# Mutations in a minibinder directed at an NADP-dependent oxidoreductase domain

A binder at this site has to satisfy the backbone hydrogen-bonding groups of an exposed strand, cover nonpolar patches on nearby helices and loops, and accommodate the acidic and basic side chains scattered among them. The target is an NADP-dependent oxidoreductase domain-containing protein from Actinomycetota, and the sequence may represent one domain of it. All structures and effects on binding described here are computed, not measured.

Target sequence: MEYAKLGWSGIEVSKVRLGGMSFGEPSPRFHRWTLGPGDTRSVVARVLDDGINFIDTANCHSSGTSEEHIGRALRDLGVDRSRVVLASKVYFNEGNLSAAAIEREVDGTLSRLGTDYLDLYIIHRYDYGTDPEETMGALDALVRSGKVRALGGERDVRLPAPEPAARGRRPRLDPLHLHAVPLQPALP

Starting binder, a 94-residue minibinder: MIRIVEVEDDRITVVIVIEDPDDPGDYAVVVVVITRDRDDDDDFYHLNIYPYYVDGDDDDDDKIIDRVIDLAIRFAKFALNKDFIDPPRDFRPR

Backbone model:
């Protein structure tokens, strides 16, 4: 397995990352189309054994059950949290990227994953309805508090440059392009 | 059966159909999607495994999932240092 530094963060990641979109509770329309807790554990165990240390998910994947199943798998396997790079995402939630939404959503994500920090928190989409300074202020607070180690954006998202003196150096990542074949987590 | 459904500059979509030769009608359909993000100095790969259908006993499901994971990891390792244009011969469709 090949490894690289994740942007300027100093975090070493496998060049292959496991996506969490297919994990979670099966819906009434797709009972066999999501990986349940046992299958999720099997996948996580096998990718870790092959040297993949990078796992990403999102708060919206299966209405948060993707994060719960990943967190359960890591606990059941007895994985040292420091040897796994966990990423999640925020946007597809009430209040999008308002400060209140970010504060609420990160705490929900940490609770569902069963951890007190994320290695990477990803802006899933640009929020044209929120002042970027409000969004960046909330994200900066998460980094200062230690709830998040690094920030990133997905697709065409570019994070505003942080204030130099007030924020110090913050790792920036190029957007990770996620063009997964959509397995609808639930139909409306 | 392995069928490559889509090959683009930054994406490979593979449909894997695994049949139980001892119990016709027990089969799994799994979709593996590997996407490439290019960084300045490095390529990164996102591995997604989508079990569209798994039919059979729980013991058979475990064996199917293990085979799917092995194939998905082999695809990811193949993609690390290769262009997506020429997949390995054992992944060609029927």
């Amino acid at each position: 397995m090949e490894y690289a530094k994740l942007g300027w963060s100093g975090i070493e990641v496998s060049k292959v990352r496991l996506g969490g979109m297919s994990f979670g509770e099966p819906s009434p329309r797709f009972h066999r189309w999501t990986l349940g807790p046992g299958d999720t554990r099997s996948v996580v165990a096998r990718v870790l054994d092959d040297g993949i240390n990078f796992i990403d998910t999102a708060n919206c994947h299966s209405s948060g059950t993707s994060e719960e199943h990943i967190g359960r798998a890591l606990r059941d396997l007895g994985v040292d949290r420091s040897r796994v790079v966990l990423a999640s995402k925020v946007y597809f939630n009430e209040g999008n990227l308002s400060a209140a939404a970010i504060e609420r959503e990160v705490d929900g994500t940490l609770s569902r994953l069963g951890t007190d920090y994320l290695d990477l928190y990803i802006i899933h989409r640009y929020d044209y309805g929120t002042d970027p300074e409000e969004t960046m202020g909330a994200l900066d607070a998460l980094v200062r508090s230690g709830k998040v180690r690094a920030l990133g954006g997905e697709r065409d998202v570019r994070l505003p440059a942080p204030e130099p003196a007030a924020r110090g150096r913050r790792p920036r990542l190029d957007p990770l392009h996620l063009h997964a074949v959509p397995l609808q987590p639930a139909l409306p | 059966m392995i069928r490559i459904v889509e090959v683009e500059d930054d994406r490979i979509t593979v449909v894997i159909v695994i049949e139980d030769p001892d119990d016709p009608g027990d089969y799994a359909v799994v979709v593996v999607v590997i996407t490439r993000d290019r960084d300045d100095d490095d390529d990164f790969y996102h591995l997604n495994i989508y079990p569209y259908y798994v039919d059979g006993d729980d013991d058979d499901d475990d064996k199917i999932i293990d085979r799917v994971i092995d194939l998905a990891i082999r695809f990811a390792k193949f993609a690390l240092n290769k262009d997506f244009i020429d997949p390995p011969r054992d992944f060609r469709p029927r």

In the starting model, the binder's fourth strand pairs with the target from Lys15 to Gly19, then continues toward target Met21, Ser22 and the loop bearing Trp33. The binder's first helix lies against the target helix running from Asp39 to Asp50. Mutations always refer to the binder. Each candidate is made from, and compared with, the best design so far, called the reference.

(1) F44M, in the fourth strand, is predicted to be harmless. Binder Phe44 rests against target Ala4 and Lys15, while methionine keeps Lys15 and exchanges Ala4 for Phe54. One nonpolar contact appears to substitute for another, and the starting design remains the reference.

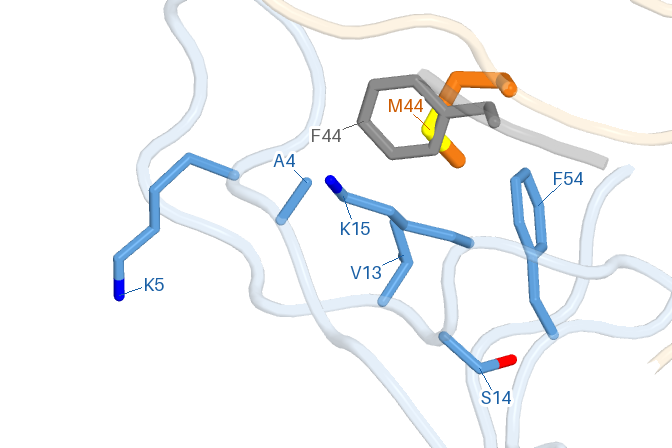
F44M beside target Ala4, Lys15 and Phe54, with the old side chain gray, the new one orange and target residues blue. Here and below, any dashes link polar atoms that lie close in one sampled model; some don't hold up in repeat predictions, and the text doesn't count them.

(2) The fourth-strand pair H46E/Y50A is also predicted to be harmless. Binder His46 hydrogen-bonds to target Arg17 and Asp56. Glutamate gives up those bonds and places its negative charge near Asp56, but stays against Arg17 and Gly19. Alanine at position 50 loses the tyrosine's contacts with target Met21 and Ser22, while binder Asn48 gains one with target Gly19. The separate effects cannot be resolved, and neither mutation is kept.

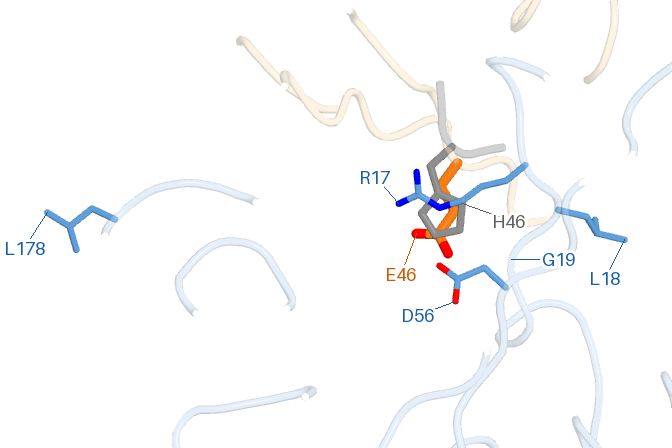
H46E with target Arg17, Gly19 and Asp56.

(3) F44H/I73L, which alters the fourth strand and the first helix, has a neutral predicted effect. Histidine only grazes target Ala4 and Lys15, where phenylalanine sat closely. Binder Ile73 touches target Arg46, Val47 and Asp50, whereas leucine retains only Asp50. Close packing at these two positions seems dispensable, and the reference stands.

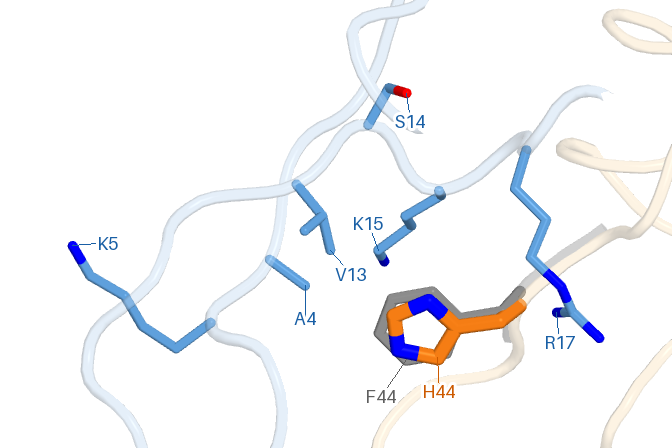
F44H with target Ala4, Lys15 and Arg17.

(4) In the first helix, I73F is predicted to be harmless. The aromatic ring loses the isoleucine's contacts with target Arg46 and Val47 and only brushes Asp50. Extra bulk thus adds no packing against this largely charged patch, and the mutation is not adopted.

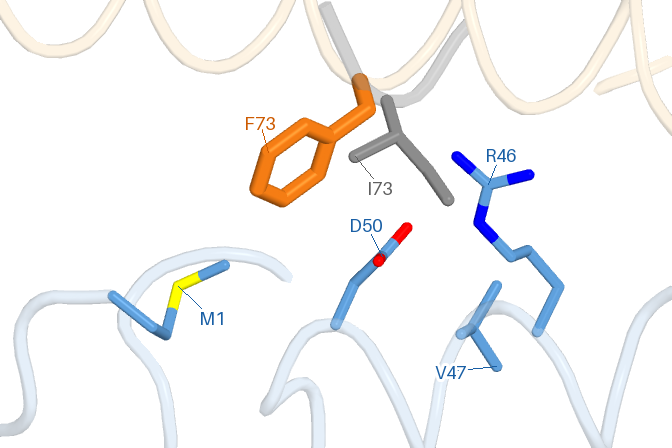
I73F with target Arg46, Val47 and Asp50.

(5) Farther along that helix, N81H is likewise predicted to be harmless. Asparagine and histidine both make only glancing contact with target Glu2, as expected of a peripheral position. Binder Asp42 and Phe44 gain contacts with target Ala4 and Val13, respectively, but the reference is unchanged.

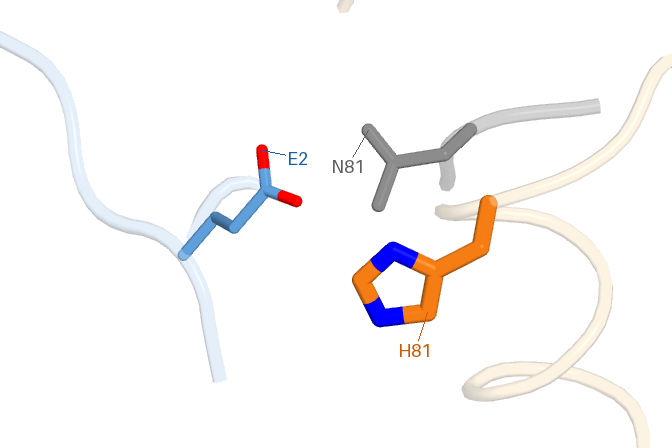
N81H with target Glu2.

(6) L47D, in the fourth strand, is predicted to be very harmful. Binder Leu47 forms backbone hydrogen bonds with target Arg17 and Gly19, at the heart of the strand pairing. With aspartate, no reliable bound arrangement emerges, so new contacts cannot be assigned. Aspartate is a poor strand former and is costly to remove from water, and either property could undermine the pairing. Leucine stays.

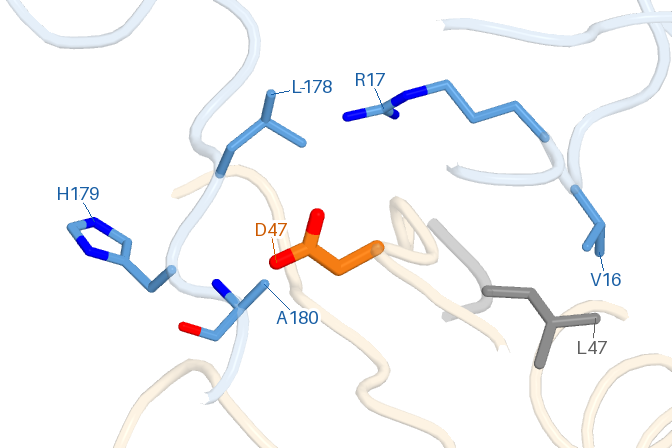
L47D laid onto the earlier design's pose, with target Val16, Arg17 and His179.

(7) Y50F/P51L, at adjacent fourth-strand positions, is predicted to be neutral. Phenylalanine preserves the tyrosine's contacts with target Met21 and Ser22 and adds Trp33, suggesting that the hydroxyl is unnecessary here. Binder Pro51 lies against target Trp33 and Leu35, while leucine touches only Leu35. The pair is not carried forward.

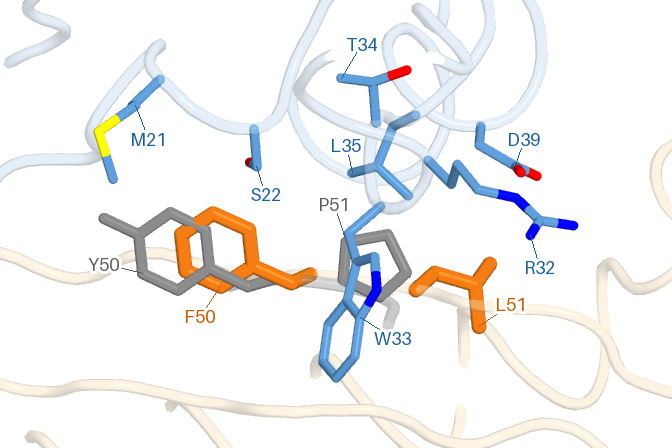
Y50F/P51L with target Met21, Ser22, Trp33 and Leu35.

(8) For P51S/N81R, in the fourth strand and first helix, the predicted effect is harmless. The small, polar serine merely skims the target loop on which proline rested, and arginine finds no stable partner despite the nearby target Glu2. The binder shifts, bringing its Val29 onto target Trp33 and taking its Tyr50 off target Met21. These changes may offset each other, and the reference stands.

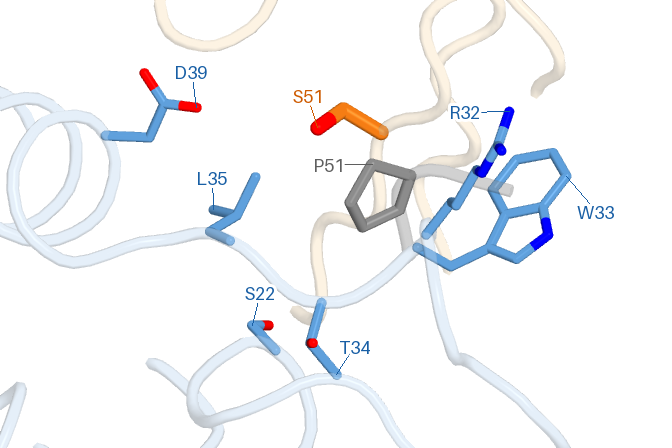
P51S with target Trp33, Thr34 and Leu35.

(9) D37E/I73L, in the third strand and first helix, is predicted to be helpful. Glutamate keeps the aspartate's salt bridge to target Arg17, while leucine keeps target Arg46 and Asp50 but loses Val47. The binder also repositions. A longer acidic side chain may reach the arginine more comfortably, but the contacts show no clear gain and neither mutation is tested alone. Both enter the reference.

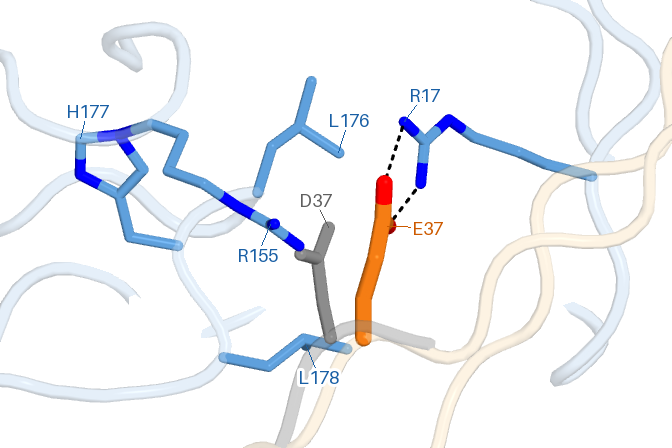
D37E with target Arg17, Arg155 and Leu178.

(10) D42I/P51Q, both in the fourth strand, is predicted to be harmless. Isoleucine trades the aspartate's salt bridge with target Lys15 for nonpolar contact with Ala4. Proline, which now touches target Trp33, Thr34 and Leu35, has no backbone NH. Glutamine supplies one, and it forms a backbone hydrogen bond with Trp33 while keeping Leu35. The binder moves, and its Ile49 reaches target Val43. Gains and losses may cancel, and neither mutation is kept.

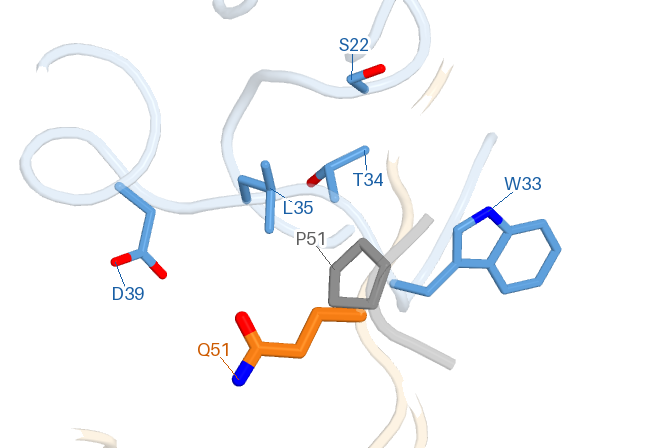
P51Q with target Trp33, Thr34 and Leu35.

(11) The single fourth-strand mutation P51M is predicted to be helpful. Methionine retains only Leu35 of the proline's three target partners, but the binder settles differently: its Val29 meets target Trp33, its Tyr52 meets target Arg32, and its Tyr53 hydrogen-bonds to target Asp39. The benefit plausibly comes from this rearrangement. Removing proline may not suffice, since candidates with leucine, serine or glutamine here were neutral, although each carried a second mutation. Met51 joins the reference.

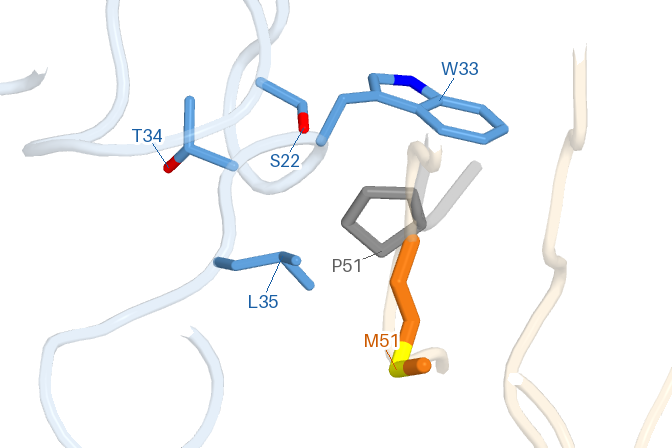
P51M with target Ser22, Trp33 and Leu35.

(12) D43A/H46E, again in the fourth strand, is predicted to be helpful. Position 43 scarcely reaches target Lys15 as either aspartate or alanine. Glutamate replaces the histidine's hydrogen bonds to target Arg17 and Asp56 with a salt bridge to Arg17, though it sits near the like-charged Asp56. As the binder shifts, its Asn48 gains contact with target Gly19 and a hydrogen bond to Ser22, and its Ile49 reaches target Leu35. A few contacts disappear, including that of binder Tyr50 with target Ser22. The salt bridge, absent in candidate 2, may contribute, but a role for D43A cannot be excluded. Both mutations are carried forward.

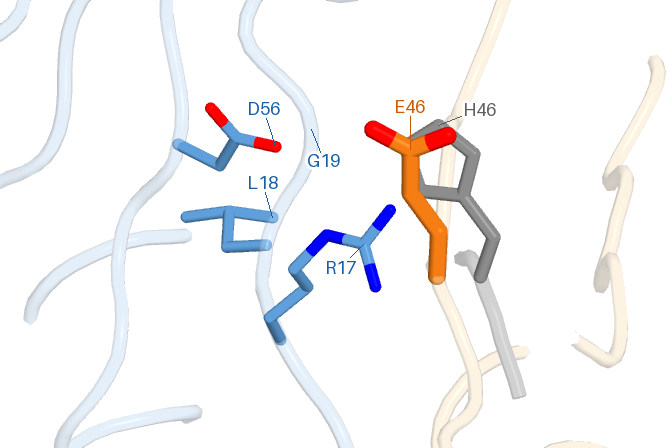
H46E with target Arg17, Gly19 and Asp56.

(13) Y50A, now alone in the fourth strand, is predicted to be harmful. In this reference, binder Tyr50 lies against target Met21, His31 and Trp33. Alanine keeps only Trp33, and the binder shifts, altering the contacts of its Leu80. The same truncation was tolerated in candidate 2, where it accompanied H46E and the ring had different neighbors. Tyrosine appears to matter more in its present setting and is retained.

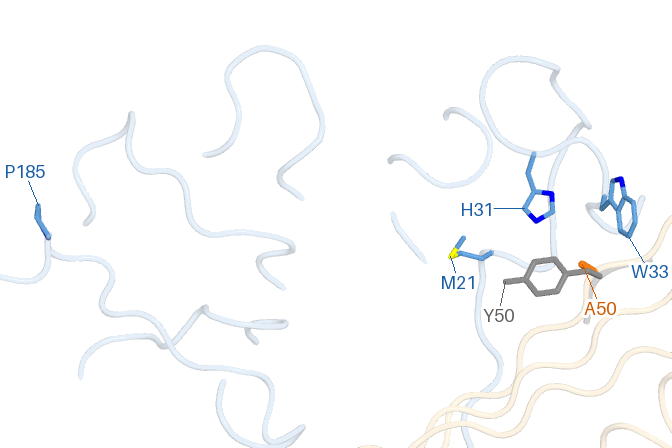
Y50A with target Met21, His31 and Trp33.

(14) Combining two fourth-strand mutations as F44M/Y50A gives a harmful predicted effect. Methionine again exchanges target Ala4 for Phe54, alanine again loses target Met21 and His31, and the binder moves. Because F44M alone was neutral earlier and Y50A alone is unfavorable in this reference, the missing tyrosine ring is the likelier cause. The reference is unchanged.

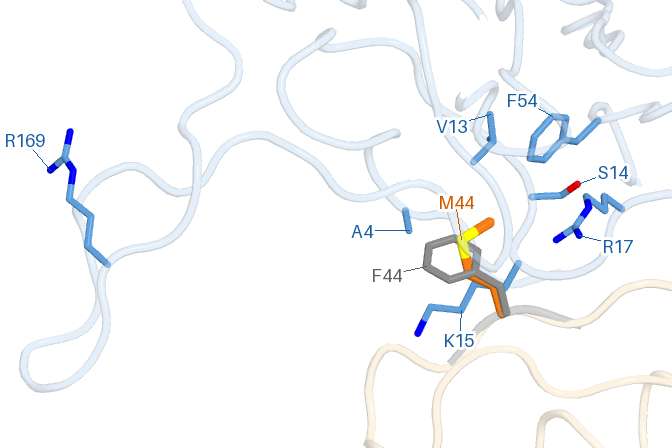
F44M with target Ala4, Lys15 and Phe54.

(15) Y52T, farther along the fourth strand, is predicted to be helpful. Tyrosine and threonine both rest against target Trp33, so the contacts do not explain the difference. Threonine is smaller and its branched side chain favors strand conformations, which might steady this segment. Thr52 enters the reference.

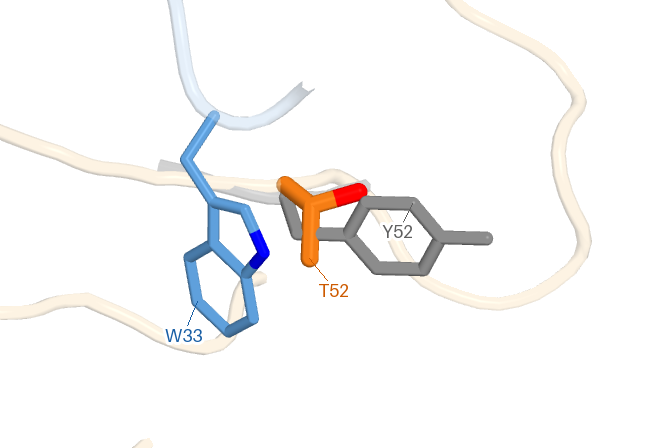
Y52T with target Trp33.

(16) Y50I/A76M, in the fourth strand and first helix, is predicted to be very harmful. Isoleucine keeps target Trp33 but loses the tyrosine's contacts with Met21 and His31. Methionine keeps the alanine's contact with target Val16 and extends to Ile52. The binder shifts, and a backbone hydrogen bond that the reference makes between binder Met51 and target Trp33 is lost. Loss of the ring, crowding at position 76, or both could be responsible. Neither mutation is kept.

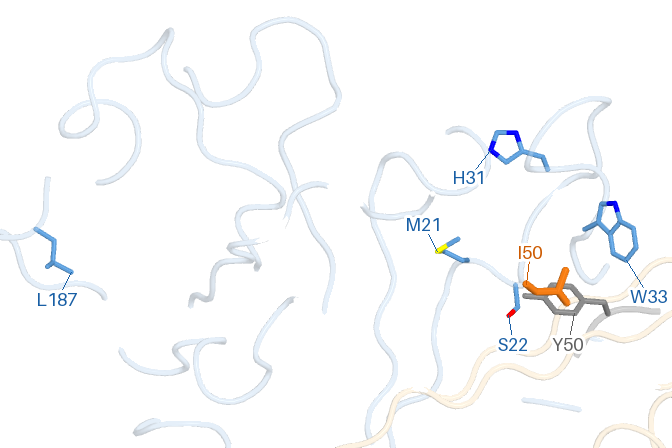
Y50I with target Met21, His31 and Trp33.

(17) The fourth-strand pair I49Q/Y50M is predicted to be strongly harmful. Glutamine preserves the isoleucine's backbone hydrogen bond to target Ser22 and its contact with Leu35, but loses Val43. Methionine touches target Met21 and Trp33 and hydrogen-bonds to Trp33 through the backbone, yet misses the His31 that tyrosine reached. Binder Asn48 and Met51 lose their hydrogen bonds to target Ser22 and Trp33, respectively, and binder Asp62 approaches the like-charged target Asp39. A polar residue in a nonpolar patch and the missing ring may both contribute. The reference stands.

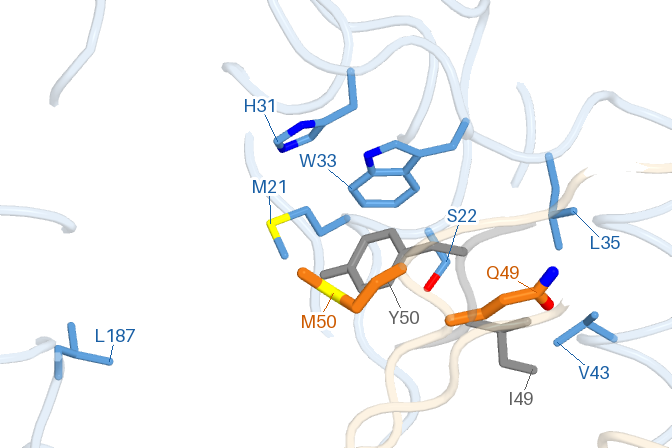
I49Q/Y50M with target Met21, His31, Trp33, Leu35 and Val43.

The best design overall is candidate 15, which carries D37E/D43A/H46E/P51M/Y52T/I73L. It is predicted to be a large improvement on the starting binder, and its interface is modelled with confidence.

Final binder: MIRIVEVEDDRITVVIVIEDPDDPGDYAVVVVVITRERDDDDAFYELNIYMTYVDGDDDDDDKIIDRVIDLALRFAKFALNKDFIDPPRDFRPR

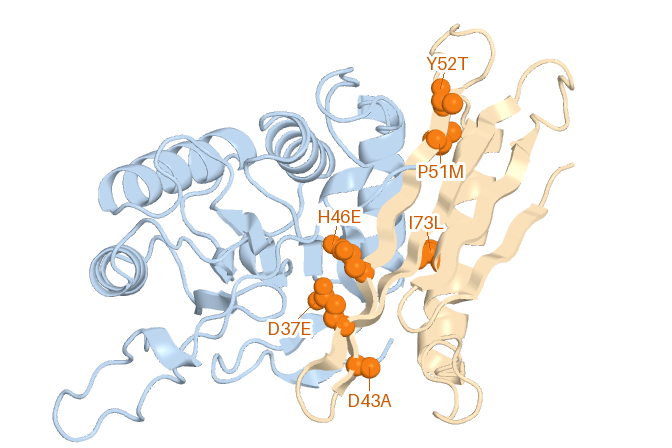
The whole final complex, with the target pale blue, the binder pale orange and side chains that differ from the start shown as orange spheres.

For this target, the predictions favor a binder strand that pairs through Tyr45 and Leu47 with target Lys15, Arg17 and Gly19, with position 47 kept nonpolar. The favored design presents glutamates at positions 37 and 46 to target Arg17, although each was adopted alongside another mutation. Farther along the strand, binder Asn48 hydrogen-bonds to target Met21 and Ser22, and the hydrophobic Ile49 covers target Leu35 and Val43. The predictions also favor an aromatic ring at position 50 spanning target Met21, His31 and Trp33, methionine at 51 beside target Leu35, and threonine at 52 against target Trp33.

On the binder helix, Ile65, Ile69 and Ala76 supply nonpolar contacts, Asp66 and Asp70 pair with target Arg46, and Lys77 pairs with target Asp50. Most of these helix positions were not varied, so their importance is inferred from the model. Binder positions 44, 73 and 81 appear tolerant. The predictions argue against aspartate at 47 and against removing the ring at 50 once it sits among its three partners. Glutamine at 49 and methionine at 76 warrant caution, though each was tried only together with loss of that ring.